# Minibinder variants against a gene transfer agent protein

The target was a gene transfer agent protein from Alphaproteobacteria.

Target sequence: MNEHVAFFGDGERTFALTPDLIIELERKTGAGIGSLCLRFPEGNFRHAELVEIIRLSLIGGGTTPKEAAALADTYAAKRPLTEPFPIAVAVLQAVWSGTPAPTTEGQALPNG

Starting binder: GPMTRAQRPEQNTARTMMEYAEEWTALLESGDFTDSELESARRLLVFAERFRSYLVLEGFSEADRREYADVLRRLREAIERAEAAR

This is the structural model for those sequences.
Amino acid sequence: MNEHVAFFGDGERTFALTPDLIIELERKTGAGIGSLCLRFPEGNFRHAELVEIIRLSLIGGGTTPKEAAALADTYAAKRPLTEPFPIAVAVLQAVWSGTPAPTTEGQALPNG
Amino acid sequence: GPMTRAQRPEQNTARTMMEYAEEWTALLESGDFTDSELESARRLLVFAERFRSYLVLEGFSEADRREYADVLRRLREAIERAEAAR
């Protein structure tokens, strides 16, 4: 539900941080999730924090841990920061503010 | 076809922020929202405003930056109206 989809590396990938992955992120980075959410959109982050958000959110989006590590290393850790950074921001936005409930619009509304 | 614009992560993230902002705006304008939903809208606005400086650094066109800012302005106004009505 709180997912972000973006082209990353070799194709479209789903990114999501589940509650268990948020706890793991905090353990790995030593930073609280609230601090991460407030700092990242302003460009205030450590490199390891950026890479771990990408890696763990790939896992939460369904990428295997081995592939997520390889993708994060190749396409986040070793790329100009401007490439992975917006994805990390979108991931943290979903954690911070949630997503609006889908509008129940009459997609099959007959008009004739 | 158009070269890579839809593939850039910063454009995807900016579009997501704008889409969510528009959905929150519509919800708040409907008048049928909870305190939790109003707070979520406030949180999105803060987040999207902080990301706005990044769009300048990445050289987004004036038109794209104006669209983003205008969407956020409309959300801010919807939040203010919702708060005044409570």

All structures and binding effects described here were computed, and none was measured.

## 1. Trp24→Phe/Leu44→Thr/Phe47→Val

In the starting design, the first baseline, binder Trp24 on helix 1 lay against target Pro100. On helix 2, Leu44 touched target Gln93, and Phe47 sat among target Cys37, Pro41, Val89, Leu92, Gln93 and Trp96. With these replacements in place, the binder was predicted to underperform the baseline.

The candidate could not be placed reliably on the target. All three side chains became smaller, so lost hydrophobic packing was a plausible cause.

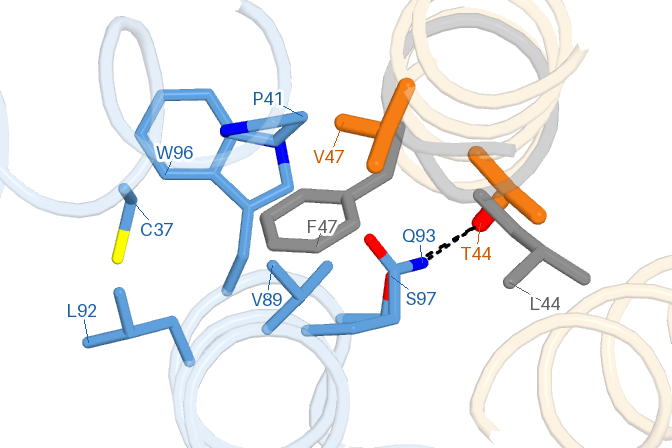
Phe47→Val and Leu44→Thr, with old side chains in gray, new ones in orange, and target residues including Pro41, Gln93 and Trp96 in blue. Each close-up shows one of several predicted models, with close polar atoms joined by dashes; the text follows the consensus of the predictions, so the two can differ.

## 2. Leu44→Ser/Phe47→Tyr/Tyr54→Ile

Along binder helix 2, Leu44 met target Gln93, and Phe47 occupied the largely hydrophobic patch around target Leu92. Tyr54 hydrogen-bonded to the backbone of target Thr82 and rested against Phe85 and Pro86. In silico, this candidate's affinity declined relative to the baseline.

No dependable model of the complex emerged. Serine and isoleucine may have given up packing, and the added hydroxyl at position 47 may have suited its nonpolar surroundings poorly.

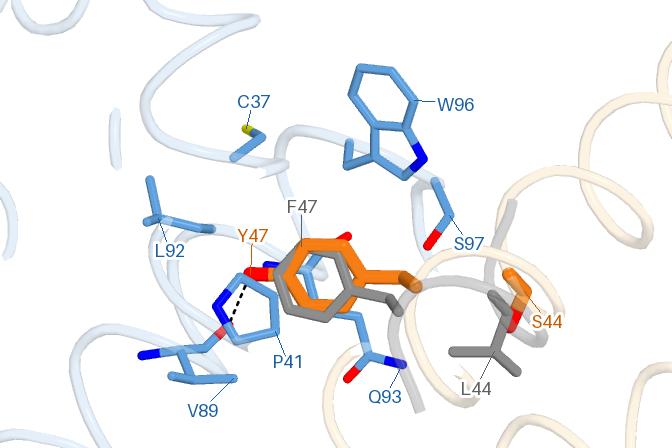
Phe47→Tyr and Leu44→Ser beside target Pro41, Leu92, Gln93 and Trp96.

## 3. Met17→Phe/Glu19→Arg/Arg43→Glu

On binder helix 1, Met17 touched target Gln93, while Glu19 had no steady partner. Arg43 on helix 2 lay against target Trp96 and Ser97. The candidate showed far better predicted binding and became the baseline.

Phe17 reached target Val89 and Ala90 as well as Gln93, Glu43 added a hydrogen bond to target Trp96, and Arg19 made no steady contact. The binder shifted, releasing its Pro9 and Glu10 from the target. Its Gln11 gained a hydrogen bond to target Glu12, its Ser40 gained one to the backbone of target Ser97, and its Trp24 met target Thr99. Broader nonpolar packing and the new bonds probably helped, though this candidate did not separate the replacements.

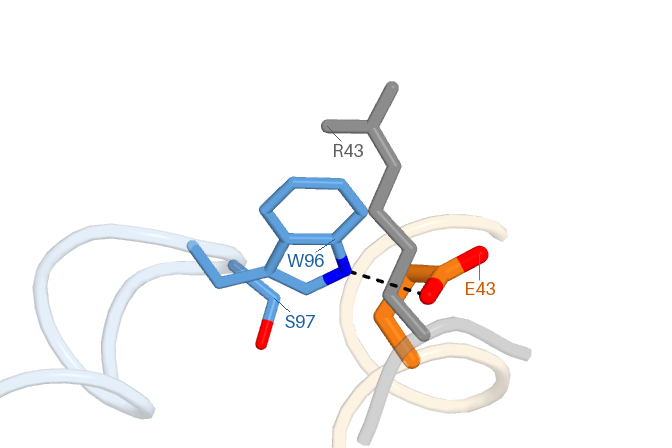
Arg43→Glu beside target Trp96 and Ser97.

## 4. Phe17→Gln/Phe47→Trp

Binder Phe17 covered target Val89, Ala90 and Gln93, while Phe47 met target Cys37, Pro41, Leu92, Gln93 and Trp96. Introducing both replacements was predicted to weaken binding greatly.

The binder's position became uncertain. Glutamine put a polar amide where a ring had covered nonpolar surface, and tryptophan may have been too bulky for its site.

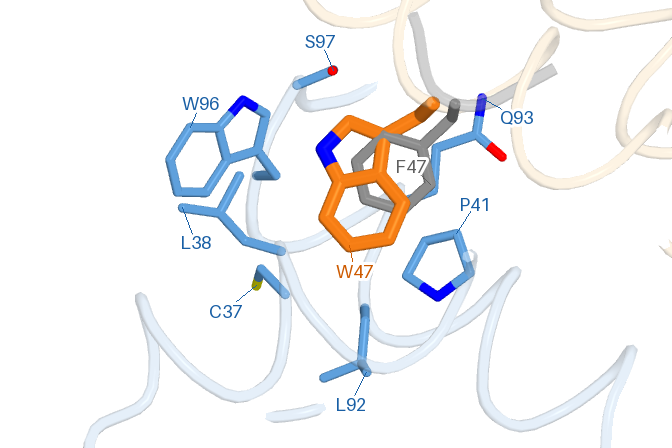
Phe47→Trp among target Cys37, Pro41, Leu92 and Trp96.

## 5. Pro9→Ser

Binder Pro9, early in helix 1, had no lasting target contact in the baseline. With serine in place, the modelled binder appeared to outbind the baseline by a wide margin, and the replacement was carried forward.

Ser9 hydrogen-bonded to the backbone of target Glu83 and fitted against Glu83 and Pro86. Binder Arg5 gained a bond to the backbone of target Gly9 and contact with Tyr75, although it also approached the like-charged Arg79. Binder Gln11, Phe47 and Phe51 lost their respective contacts with target Glu12, Cys37 and Val89. The gain likely came from a small polar side chain reaching the target backbone, perhaps helped by removing a proline from the helix.

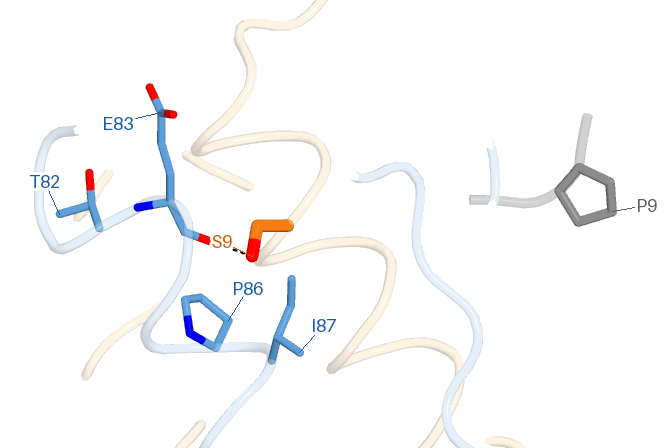
Pro9→Ser near target Thr82, Glu83, Pro86 and Ile87, with the old binder laid onto the new pose.

## 6. Phe17→Leu

The ring of binder Phe17 spanned Val89, Ala90 and Gln93 on a target helix. Computed affinity fell far below the baseline's.

Leu17 kept only the contact with Gln93, and the contacts of binder Asn12 and Thr16 rearranged around target His4. Hydrophobic character alone seemed insufficient here: leucine probably lacked the reach and flat face needed to cover Val89 and Ala90.

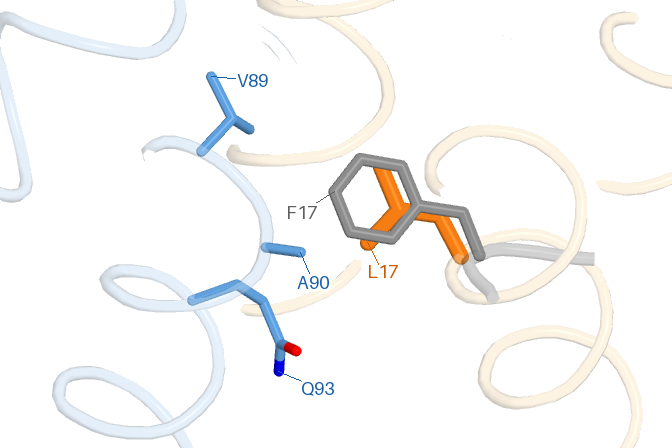
Phe17→Leu beside target Val89, Ala90 and Gln93.

## 7. Trp24→Val/Leu44→Met

Binder Trp24 leaned on the target loop at Thr99 and Pro100, and Leu44 touched target Gln93. The candidate showed much poorer predicted binding.

Its bound arrangement could not be established. Aromatic rings stack well against proline, so valine may have forfeited useful surface, while the more flexible methionine may have fitted less snugly than leucine.

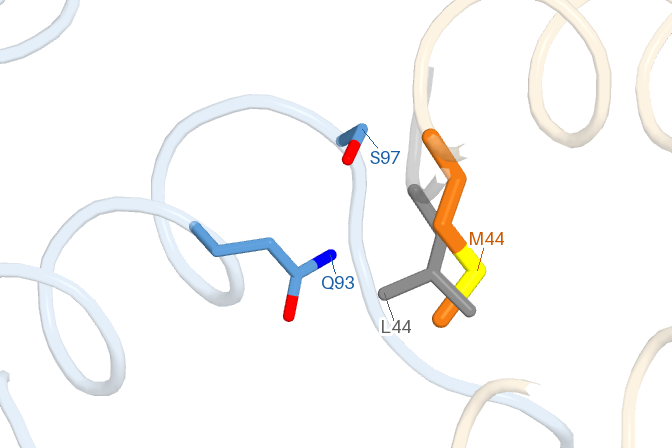
Leu44→Met near target Gln93 and Ser97, with the candidate laid onto the earlier design's pose.

## 8. Ala6→Met

Ala6, near the start of binder helix 1, sat against target Thr82. Introducing methionine was expected to weaken binding sharply.

Met6 found no steady partner. Nearby, binder Arg5 and Ser9 lost their packing against target Glu83, and Arg5 lost its bond to target Gly9. Helix 2 regained some contacts, but the longer side chain seemed to pry this end of helix 1 away from the target.

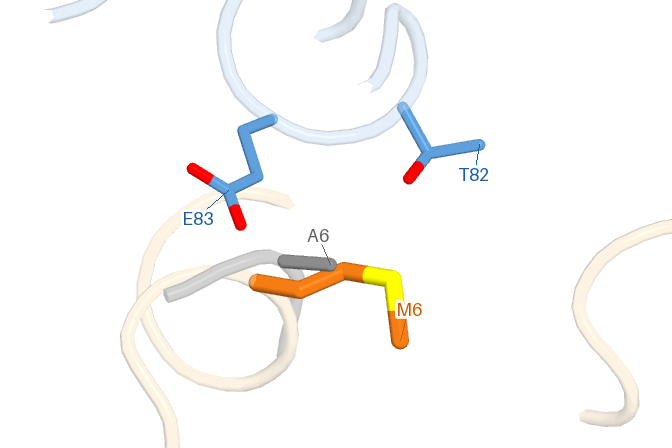
Ala6→Met beside target Thr82 and Glu83.

## 9. Phe17→Leu/Leu57→Gly

Binder Phe17 contacted target Val89, Ala90 and Gln93, whereas Leu57 on helix 2 had no regular partner. With both replacements in place, the binder was predicted to fall well short of the baseline.

Leu17 again reached only Gln93, and Gly57 made no steady contact. Glycine can destabilize a helix, but candidate 6 suggested that losing the ring was enough to explain a large decline.

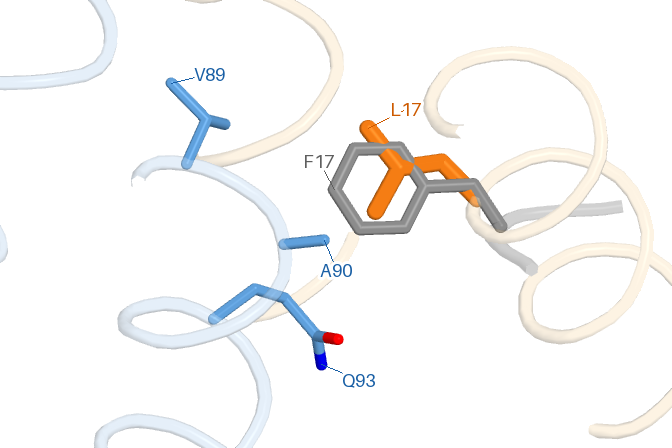
Phe17→Leu with target Val89, Ala90 and Gln93.

## 10. Phe51→His

Phe51 on binder helix 2 rested against target Pro86. In silico, affinity dropped steeply relative to the baseline.

No trustworthy placement was obtained. Histidine retained a ring but was smaller and more polar, suggesting that this site depended on a nonpolar face against the proline.

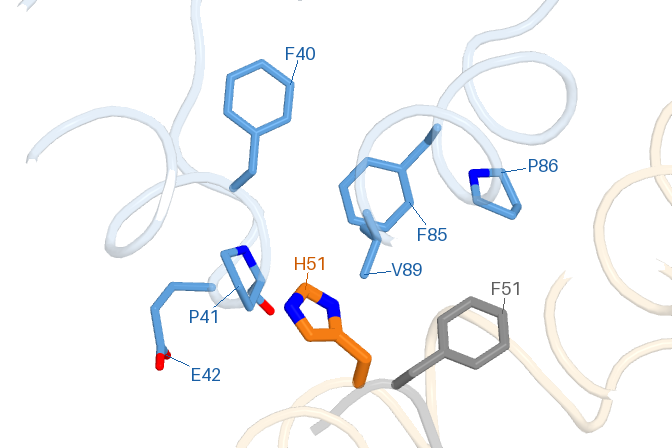
Phe51→His near target Pro41, Phe85, Pro86 and Val89, with the candidate laid onto the earlier design's pose.

## 11. Phe17→Ile/Phe47→Asp

Both binder rings touched target Gln93, with Phe17 also covering target Val89 and Ala90, and Phe47 meeting target Pro41, Leu92 and Trp96. The candidate showed far poorer computed binding.

The model was too uncertain to assign contacts. Burying aspartate's charge in a hydrophobic patch would be costly, and isoleucine probably shared leucine's limited reach at position 17.

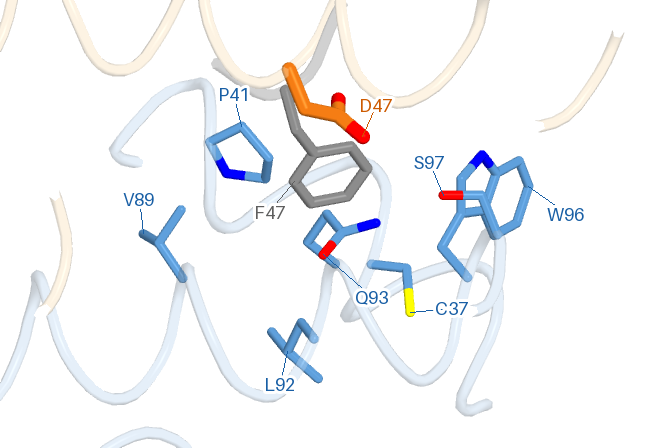
Phe47→Asp among target Pro41, Leu92, Gln93 and Trp96, with the candidate laid onto the earlier design's pose.

## 12. Arg50→Lys/Ser53→Lys

On binder helix 2, Arg50 touched target Pro41, and Ser53 had no steady contact. Introducing the lysines was predicted to improve binding, and this candidate became the baseline.

Both formed salt bridges with target Glu42, and Lys50 kept the contact with Pro41. On helix 1, binder Asn12 traded a hydrogen bond to the backbone of target Phe7 for bonds to His4 and the Val5 backbone. Two positive charges about a helical turn apart probably suited the acidic Glu42, although neither replacement was tested alone.

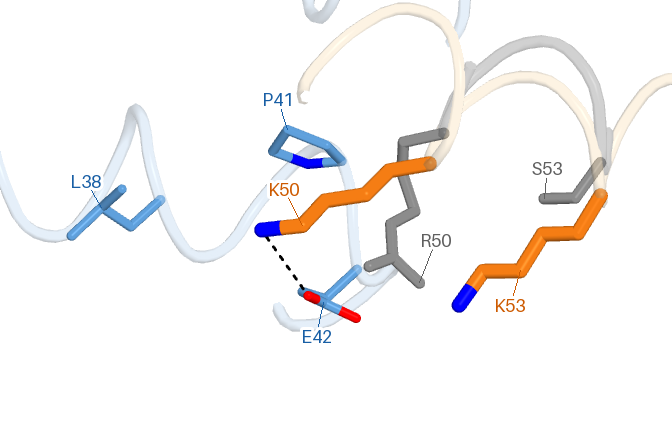
Arg50→Lys and Ser53→Lys beside target Leu38, Pro41 and Glu42.

## 13. Glu10→Val/Phe17→Asn/Tyr20→Asn

Along binder helix 1, Glu10 grazed target Pro86, Phe17 covered target Val89, Ala90 and Gln93, and Tyr20 lay on target Thr99 and Pro100. With these replacements, the modelled binder appeared to underperform the baseline severely.

Val10 settled against Pro86, but Asn17 had no lasting contact and Asn20 retained only Pro100. Exchanging two aromatic rings for short amides likely cost more packing than valine could supply.

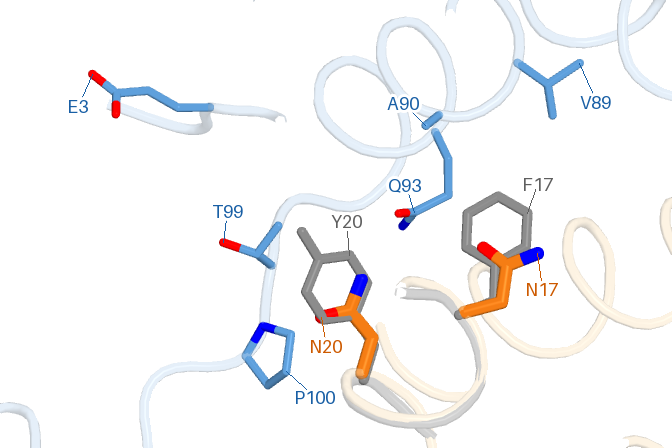
Tyr20→Asn and Phe17→Asn near target Val89, Ala90, Gln93, Thr99 and Pro100.

## 14. Glu10→Arg/Tyr20→Phe/Phe47→Glu

Binder Glu10 only brushed target Pro86, Tyr20 met target Thr99 and Pro100, and Phe47 filled the patch between target Pro41 and Trp96. The candidate's computed affinity was far below the baseline's.

The complex could not be modelled with confidence. As in candidate 11, a carboxylate in the hydrophobic site at position 47 was a likely cause, but the other replacements may have contributed.

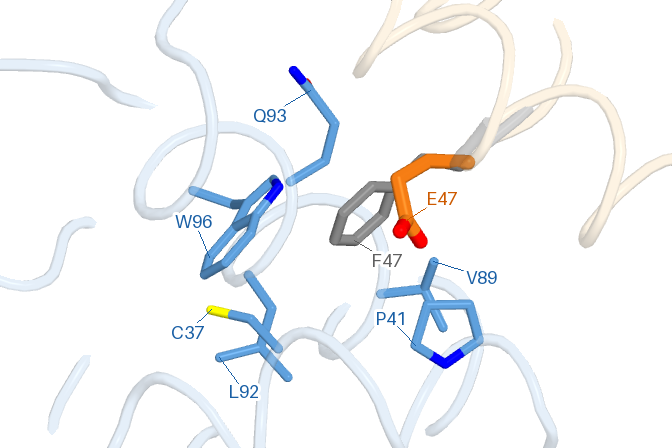
Phe47→Glu among target Cys37, Pro41, Leu92 and Trp96, with the candidate laid onto the earlier design's pose.

## 15. Phe17→Trp/Leu44→Val

Binder Phe17 and Leu44 approached target Gln93 from different helices, with Phe17 extending to target Val89 and Ala90. This candidate showed much weaker predicted binding.

It had no well-defined position on the target. Tryptophan may have overfilled the space that phenylalanine occupied, while valine, shorter and less favorable in a helix than leucine, may have loosened the packing.

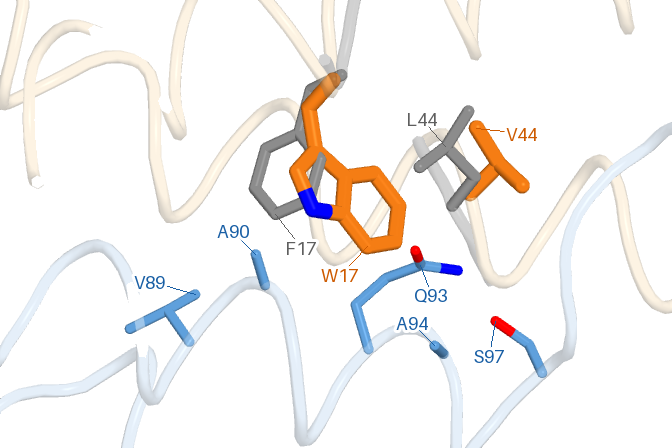
Phe17→Trp and Leu44→Val near target Val89, Ala90 and Gln93, with the candidate laid onto the earlier design's pose.

## 16. Thr16→Lys/Glu43→Asp/Leu44→Met

Thr16 on binder helix 1 touched His4 on a target strand. Binder Glu43 hydrogen-bonded to target Trp96 and lay against Ser97, while binder Leu44 met target Gln93. Introducing the three replacements was predicted to weaken binding substantially.

Lys16 gained hydrogen bonds to target His4 and the Glu3 backbone, and Met44 still touched Gln93. Asp43, however, lost its hydrogen bond and only skimmed Trp96 and Ser97. Its shorter reach was a plausible cause, though Met44, also present in candidate 7, could not be excluded.

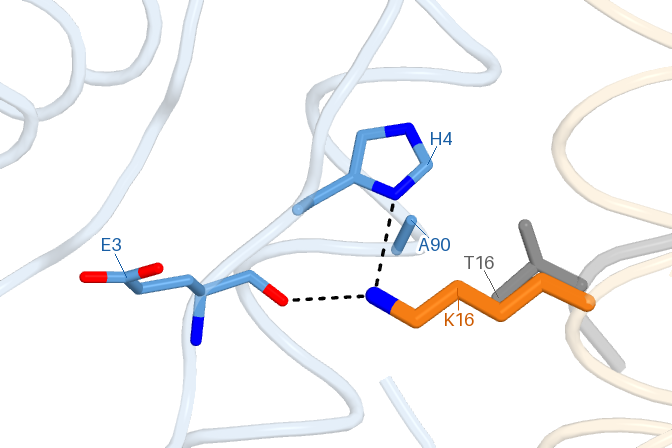
Thr16→Lys beside target Glu3, His4 and Ala90.

## 17. Glu10→Thr

Binder Glu10 made only glancing contact with target Pro86. With threonine in place, the binder was predicted to outbind the baseline, and the replacement was kept.

Thr10 lightly touched target Thr82 and Pro86. Binder Trp24 regained contact with target Thr99, while binder Arg5 and Tyr54 lost bonds to the target backbone at Gly9 and Glu42, respectively. These contacts did not clearly explain the improvement.

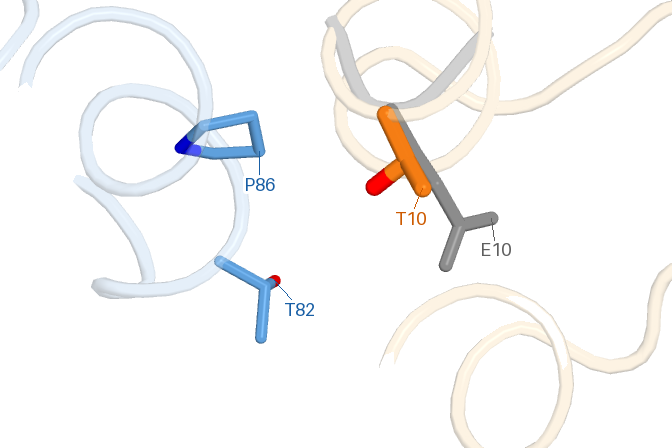
Glu10→Thr beside target Thr82 and Pro86.

## Final design

Candidate 17 was the best overall, with far better predicted binding than the start and a confidently modelled interface. It carried Pro9→Ser/Glu10→Thr/Met17→Phe/Glu19→Arg/Arg43→Glu/Arg50→Lys/Ser53→Lys.

Final sequence: GPMTRAQRSTQNTARTFMRYAEEWTALLESGDFTDSELESARELLVFAEKFRKYLVLEGFSEADRREYADVLRRLREAIERAEAAR

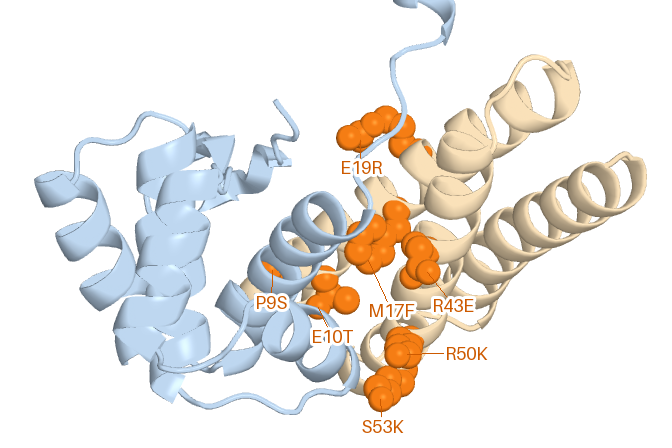
The whole final complex, with the target in pale blue, the binder in pale orange, and side chains that differ from the start as orange spheres.

## What the predictions favored

The predictions favored a core of binder phenylalanines: Phe17 over target Val89, Ala90 and Gln93, Phe47 between target Pro41 and Trp96, and Phe51 against target Pro86. Single replacements supported positions 17 and 51, whereas position 47 was only changed in combination. Combined replacements likewise supported keeping binder Leu44 beside target Gln93, aromatic Tyr20 and Trp24 on target Pro100, and Tyr54 against target Phe85.

Around that core, the preferred binder had small side chains early in helix 1, with Ala6 against target Thr82, Ser9 bonding to the backbone of target Glu83, and threonine at position 10. On helix 2, it had a glutamate at position 43, long enough to bond to target Trp96, and lysines at positions 50 and 53 facing target Glu42, although these three were never changed singly.

The predictions argued against methionine's bulk at position 6, leucine at 17 and a polar ring at 51. Less directly, they discouraged negative charge at 47, tryptophan at 17 or 47, and shorter side chains at 20, 24, 43 or 44.